# Reworking an antibody against a Cro/CI family regulator

The target was a Cro/CI family transcriptional regulator from Bacillota: MYQRIRDLREDNDFTQKFVAEKLSFSSTNYAKIERGEVVLTAEILIKLSALYNVSTDYILGLSDCSQRIKQKIK

The starting binder was an antibody Fv: VH: EVQLQQSGTVLARPGASVKMSCEASGYNIADRALHWLKKRPGQGLEWIGTIVPRIDFTSYNQRFKGKAKLTAVTSTSTAYMELSSLTNEDSAVYYCTRAIRTGEYPGGFGYWGQGTTLTVSS VL: DIQMTQTTSSLSASLGDRVTISCRASQDIEKDLTWYQQKPDGTVKLLIYYTSNLYSGVPSRFSGSGSGTDYSLTISNLEQEDVANYFCQQRDDYPFTFGGGTKLEIK

Modelled complex:
């Protein structure tokens, strides 16, 4: 589950600081999300889906289909 | 196998613009960040910027905003960098590069184009 | 911008030697420090990522260490093929920045 969040950041070559800023988190708190030490909330999922332009099902590992329904979130 | 093939040497005059290319093979260019770097003799490398086509994302080093423009055409698997208002300071070797995927730690730039030499002279 | 400094611009050593190349960041970079080798023909290879992780195919005589602002690349049992320019890079914050390089020569 959390592996796809880390993979998406690596594939886009974003720093943890950059992603944390987009989520309004400290980089320390964001690092905990990637390590699975913090509960992944719906708010975080929606923000990550918008940031990486991938479906929430893809992030959660429920589907290998990364395509989103075309609708802006945030 | 991931390969990055860059366009050939460019000779240009001051004030002109040039557009150089980086053709990717072995992966889907839309899905990965591609970086552009500048290398002048006797100086360290400079990061120019990054493009991620899937999310329509570009990020630039402040020093290159207005100087460089990054684009990509996913159907031909080719990224481009345009340099405008050329001066002698733009004479350099330019690289495109992509990071490795490690799955745990941030990876480094493991895939490099061969470089494109730009010479700006009157 | 995070400045990366390699104070030694060239280094001369003998075959079989152990050499250490230093890299200093102007601020804490959270171990996000990468080492590259550029051969005389211009080819660039990734050696080590995230301070100490060897990239696939890199000989085990290469190692990296450090934390905070101070980092090192160590080459044990120096071989002729190690003649190259060695750069550090931080990827902790934008813009990504590089050290000026250390050119290694065999005496």
């Amino acid at each position: 589950m959390y592996q796809r969040i880390r993979d998406l950041r690596e594939d886009n070559d974003f720093t943890q600081k950059f992603v944390a800023e987009k989520l309004s988190f400290s980089s320390t708190n964001y690092a905990k999300i990637e390590r699975g030490e913090v509960v992944l909330t719906a708010e975080i999922l929606i923000k990550l889906s918008a940031l990486y332009n991938v479906s929430t099902d893809y992030i959660l590992g429920l589907s290998d289909c990364s395509q989103r329904i075309k609708q802006k979130i945030k | 196998e991931v390969q990055l093939q860059q366009s050939g040497t460019v000779l240009a005059r001051p004030g002109a613009s040039v557009k150089m290319s980086c053709e990717a093979s072995g992966y889907n260019i839309a899905d990965r960040a591609l970086h552009w770097l500048k290398k002048r003799p006797g100086q360290g490398l400079e990061w120019i910027g990054t493009i991620v086509p899937r999310i329509d994302f570009t990020s630039y080093n402040q020093r290159f905003k207005g100087k460089a423009k990054l684009t990509a055409v996913t159907s031909t698997s080719t990224a481009y960098m345009e340099l405008s208002s050329l001066t002698n300071e733009d004479s350099a070797v330019y690289y495109c590069t992509r990071a490795i995927r490690t799955g745990e730690y941030p990876g480094g730039f493991g895939y490099w184009g061969q470089g494109t030499t730009l010479t700006v002279s009157s | 911008d995070i400045q990366m400094t390699q104070t030694t611009s060239s280094l001369s050593a003998s075959l079989g030697d152990r050499v250490t190349i230093s890299c200093r960041a102007s601020q804490d970079i959270e171990k996000d420090l990468t080492w590259y080798q550029q051969k005389p023909d211009g080819t660039v290879k990734l050696l080590i990522y995230y301070t100490s992780n060897l990239y696939s195919g890199v000989p085990s005589r290469f190692s990296g260490s450090g934390s905070g602002t101070d980092y090192s690349l160590t080459i044990s049992n120096l071989e002729q093929e190690d003649v190259a320019n060695y750069f550090c890079q931080q990827r902790d914050d934008y813009p990504f920045t590089f050290g000026g390089g250390t050119k290694l020569e065999i005496k």

The site centred on an acidic helical stretch of the target (Asp7, Glu10, Asp11), followed by Asn12 and a loop carrying Asp13. Nearby lay Lys17 and the aromatic Phe14, Phe18 and Tyr52.

All structures and binding outcomes here came from computation, not experiment. Each mutant was compared with the parent, the best design up to that point. Antibody residues are marked VH or VL and numbered sequentially along each chain; unmarked residues are the target's.

## VH T102R, VH G103S and VL F96L

Predicted affinity class for this mutant: unaltered. In CDR-H3, VH Thr102 and Gly103 gave up backbone hydrogen bonds to Glu10, and the latter also one to Gln3. VL Leu96 lost a faint touch on the target. VL Tyr94 exchanged packing on Phe18 for Thr15, perhaps compensating.

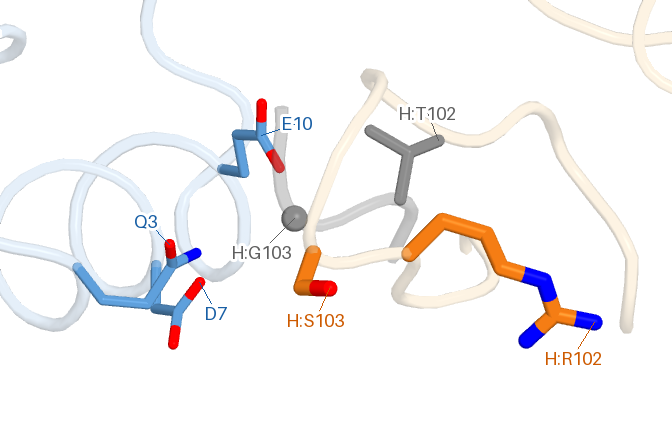
VH G103S and T102R near target Gln3, Asp7 and Glu10, with old side chains gray, new ones orange and target residues blue. Only one of the repeated predictions is pictured each time, with dashes for its possible hydrogen bonds; a bond that most other predictions lack is treated as absent in the text.

## VH E104Y and VL D92E

This pair gave a predicted hit comparable to the parent. VH position 104 only grazed Arg6 and Glu10 with either side chain. Lengthening VL Asp92 in CDR-L3 broke its salt bridge to Lys17, but neighbouring VL Asp93 took over.

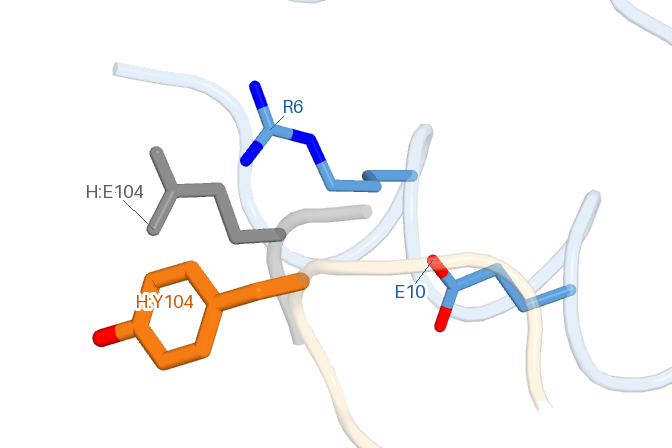
VH E104Y beside target Arg6 and Glu10.

## VH I100T and VH G103E

In this mutant, modelled recognition equalled the parent's. VH Thr100 lost a marginal contact with Glu10. Backbone hydrogen bonds from VH positions 102 and 103 disappeared, while VH Glu104 gained one to Arg6, suggesting some adaptability in CDR-H3.

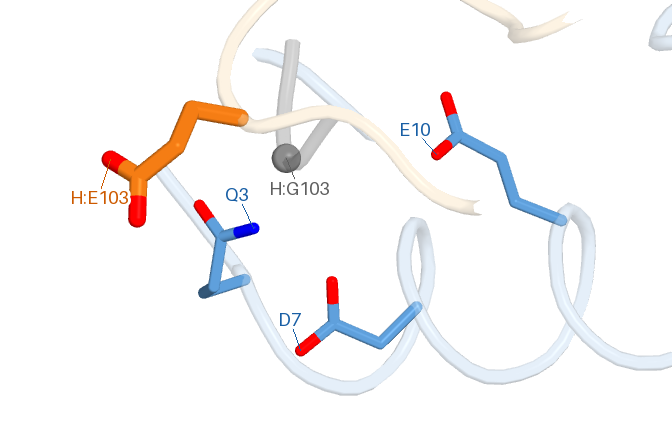
VH G103E with target Gln3, Asp7 and Glu10.

## VH R54W, R101V and E104R

Scored against the parent, this mutant's predicted binding was far worse, with no reliable pose. VH Arg101 had formed salt bridges to Asp7 and Asp11, which valine cannot supply. VH Arg54 in CDR-H2 had made a backbone hydrogen bond to Asn53, whereas VH Glu104 was peripheral. The lost bridges were a plausible cause, though not isolated.

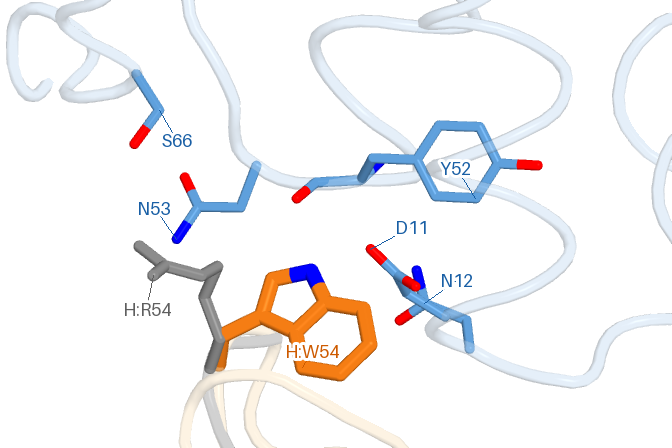
VH R54W overlaid on the parent's pose, near target Asn12, Tyr52 and Asn53.

## VH I55S, A99S and Y105E

Following these replacements, the complex showed improved predicted binding, and all three were carried forward. VH Ser55 traded isoleucine's packing on Phe14 and Tyr52 for a hydrogen bond to Asn12. VH Ser99 turned a glancing contact with Asp13 into a hydrogen bond. VH position 105 still only brushed Glu10, and VH Gly103 lost its bond to Gln3. Small hydroxyl groups may have suited this polar patch.

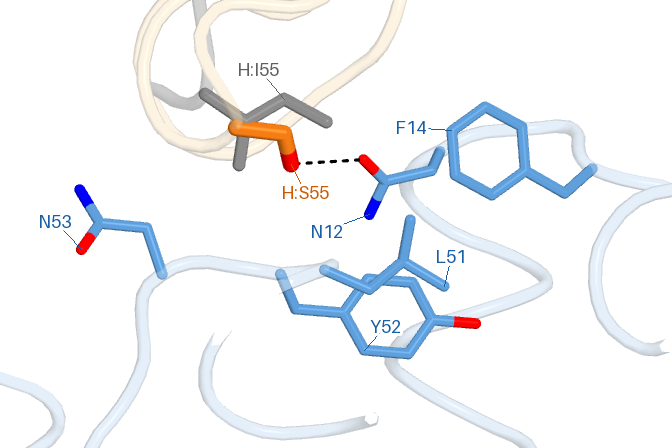
VH I55S among target Asn12, Phe14 and Tyr52.

## VH S55K, VH G103S and VL R91N

Predicted affinity class: severely compromised, without a dependable pose. VL Arg91 in CDR-L3 had formed a salt bridge with Asp13, impossible for neutral asparagine. Lysine may also have crowded the spot where VH Ser55 met Asn12. VH G103S, tolerated earlier, was a less likely culprit.

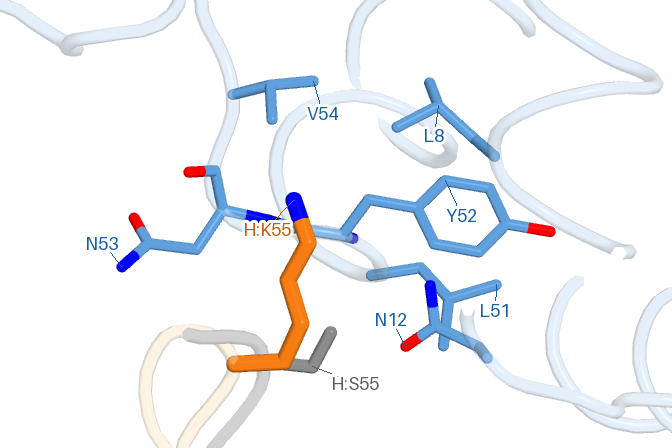
VH S55K overlaid on the parent's pose, near target Asn12, Leu51 and Tyr52.

## VH R54D, VH R101Y and VL Y94V

This trio gave a much weaker predicted hit and could not be placed confidently. Removing both arginines and adding aspartate probably suited the acidic site poorly. VL Tyr94 had hydrogen-bonded to the Asp13 backbone and packed on Phe18; valine offers neither its hydroxyl nor its ring.

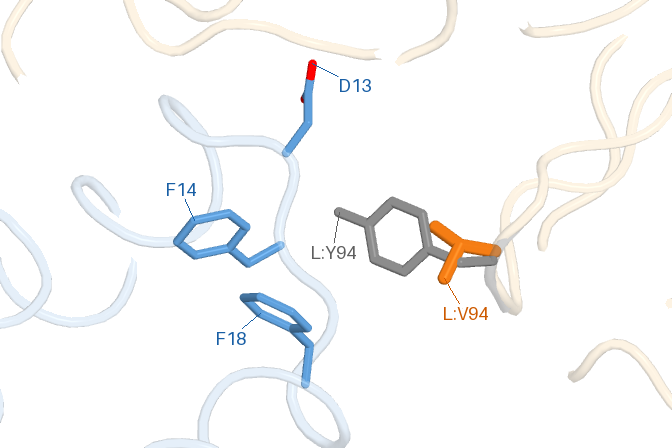
VL Y94V overlaid on the parent's pose, with target Asp13, Phe14 and Phe18.

## VH R32Y, VH R101I and VL Y94N

Here, modelled recognition was far poorer than the parent's, and the pose was uncertain. VH Arg32 in CDR-H1 and VH Arg101 had both formed salt bridges with Asp11, and neither successor was charged. VL Asn94 was polar but probably too short to stand in for tyrosine.

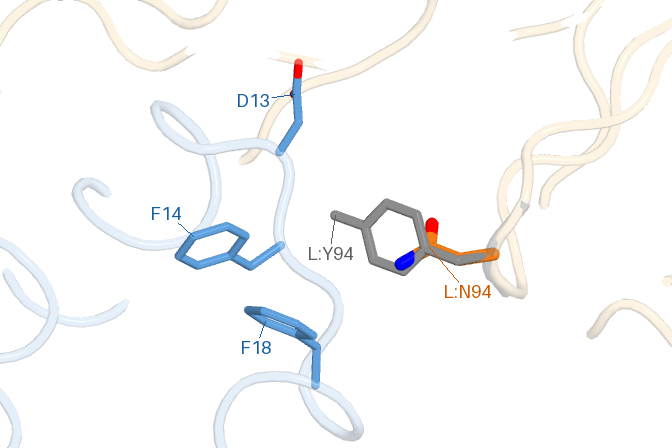
VL Y94N overlaid on the parent's pose, with target Asp13, Phe14 and Phe18.

## VH A33Y, VH R54N and VL Y94W

Against the parent, predicted binding was judged far worse, and no convincing pose emerged. VH Ala33 had nestled against Asn12 and Asp13, hydrogen-bonding backbone to backbone with Asp11, which probably left little room for tyrosine. VH Asn54 removed a positive charge, and VL Trp94 stayed aromatic but lacked the hydroxyl.

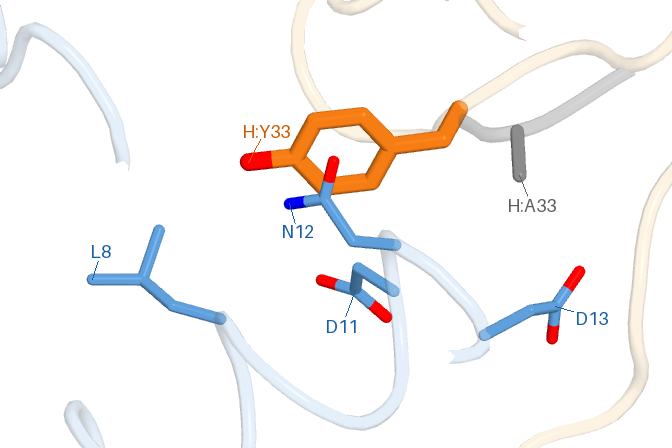
VH A33Y near target Asp11, Asn12 and Asp13.

## VH R32H, S99R and R101N

After these replacements, predicted binding was heavily impaired, with no trustworthy pose. Both arginines serving Asp11 were gone again. A new one at VH position 99 did not rescue the mutant, and may have been too large where serine had bonded to Asp13.

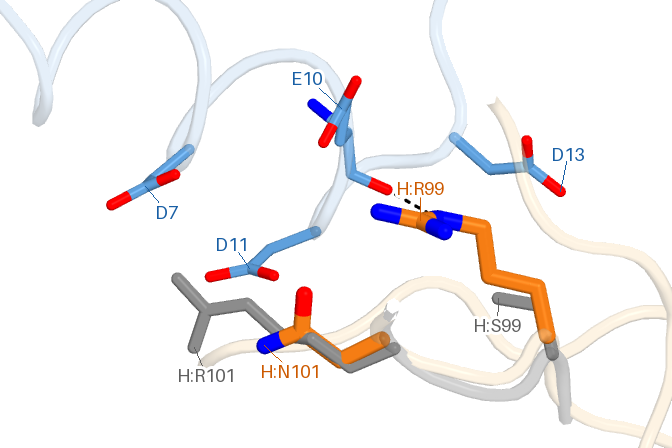
VH S99R and R101N with target Asp7, Glu10, Asp11 and Asp13.

## VH A33S, S55H and T102N

Predicted affinity class: badly compromised, with the pose unresolved. VH Ala33 and Ser55 had both touched Asn12, so enlarging them may have crowded it. VH Thr102 had hydrogen-bonded to Glu10 through both backbone and side chain. Blame could not be assigned to any single replacement.

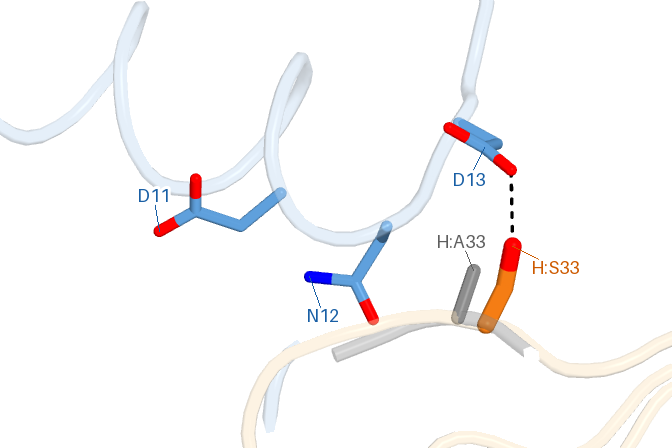
VH A33S beside target Asp11, Asn12 and Asp13.

## VH V52I, T102N and P106T

This mutant was a stronger predicted hit and became the parent. In CDR-H2, the longer VH Ile52 kept valine's packing on Asn12 and also reached Phe14. VH Thr106 packed on Thr15, where proline had made no lasting contact. VH Asn102 kept only the backbone bond to Glu10, so this replacement was tolerable in this setting.

VH Glu104 and Glu105 gained backbone hydrogen bonds to Arg9. Meanwhile VH Ser55 and Ser99 lost their hydrogen bonds, the latter now packing on Asp13, so those bonds were apparently dispensable.

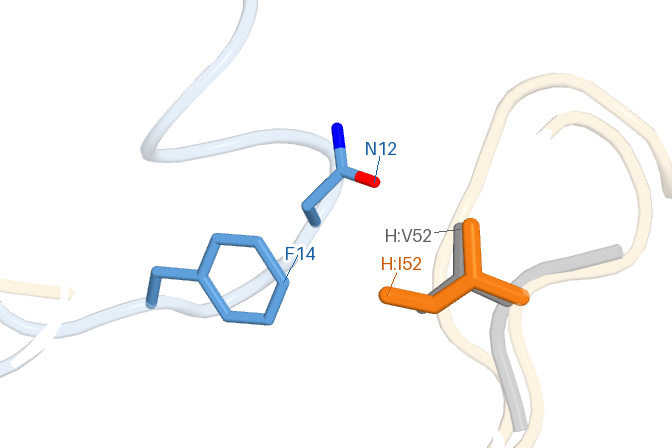
VH V52I with target Asn12 and Phe14.

## VH R101K and E104R

With this pair, modelled recognition fell far below the parent's. VH Lys101 still bridged to Asp7 but lost Asp11 and the packing on Glu10. Arginine's broad guanidinium group can span two carboxylates more readily, so charge alone seemed insufficient. However, VH Arg104 also lost backbone bonds to Arg9 and Glu10, and VH Asn102 lost its own, leaving responsibility unclear.

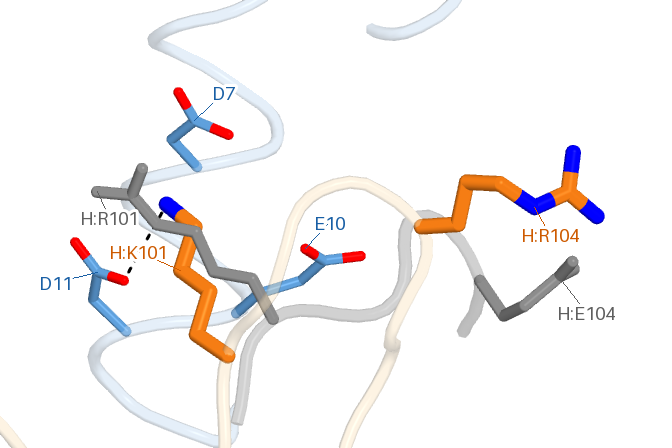
VH R101K and E104R with target Asp7, Glu10 and Asp11.

## VH T58E and VL D32S

Compared with the parent, predicted binding was judged better, and both replacements were kept. Neither position, in CDR-H2 and CDR-L1 respectively, touched the target consistently before or after, and VH Glu105 lost its bond to Arg9. The contacts did not explain the gain.

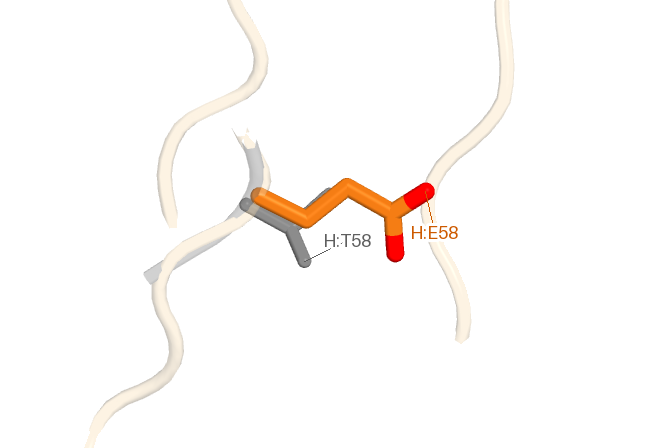
VH T58E, with no target residue close enough to draw.

## VH D56G, VL E30G and VL D93N

Following these replacements, predicted binding was essentially unchanged, and the parent stayed. None of these positions engaged the target steadily in either design. Removing three negative charges away from the contacts brought no evident benefit.

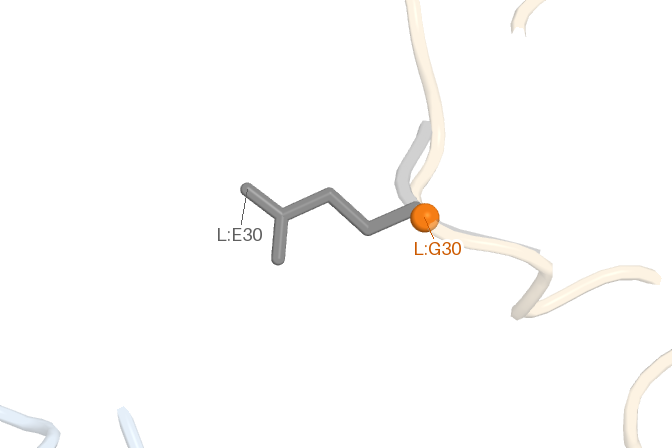
VL E30G, with no target residue close enough to draw.

## The resulting design

The best design combined VH V52I, I55S, T58E, A99S, T102N, Y105E and P106T with VL D32S. Its predicted binding was far better than the starting antibody's, with a moderately confident interface.

Its sequence was: VH: EVQLQQSGTVLARPGASVKMSCEASGYNIADRALHWLKKRPGQGLEWIGTIIPRSDFESYNQRFKGKAKLTAVTSTSTAYMELSSLTNEDSAVYYCTRSIRNGEETGGFGYWGQGTTLTVSS VL: DIQMTQTTSSLSASLGDRVTISCRASQDIEKSLTWYQQKPDGTVKLLIYYTSNLYSGVPSRFSGSGSGTDYSLTISNLEQEDVANYFCQQRDDYPFTFGGGTKLEIK

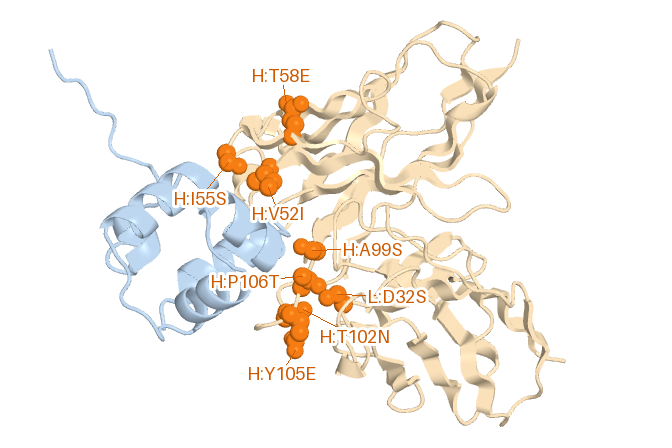
The final complex, with the target pale blue, the binder pale orange and side chains differing from the start as orange spheres.

## What this target wants

The predictions favored arginines facing the acids: VH Arg101 for Asp7 and Asp11, VH Arg32 for Asp11, and VL Arg91 for Asp13, supported by a hydrogen bond from VH His35. Every mutant lacking one of these arginines, VH Arg54 or VL Tyr94 fared far worse, though always alongside other replacements.

Around them, the models favored hydrophobic VH Ile52 and Phe57 against Phe14, and VL Tyr94 against Phe18 and the loop backbone. They also retained VH Thr106 on Thr15 and a CDR-L3 aspartate opposite Lys17, while VH positions 102 to 104 tolerated several side chains.

The predictions argued against trading VH Arg101 away, even for lysine, and against enlarging the small residues at VH positions 33, 55 and 99 beyond those in the final design.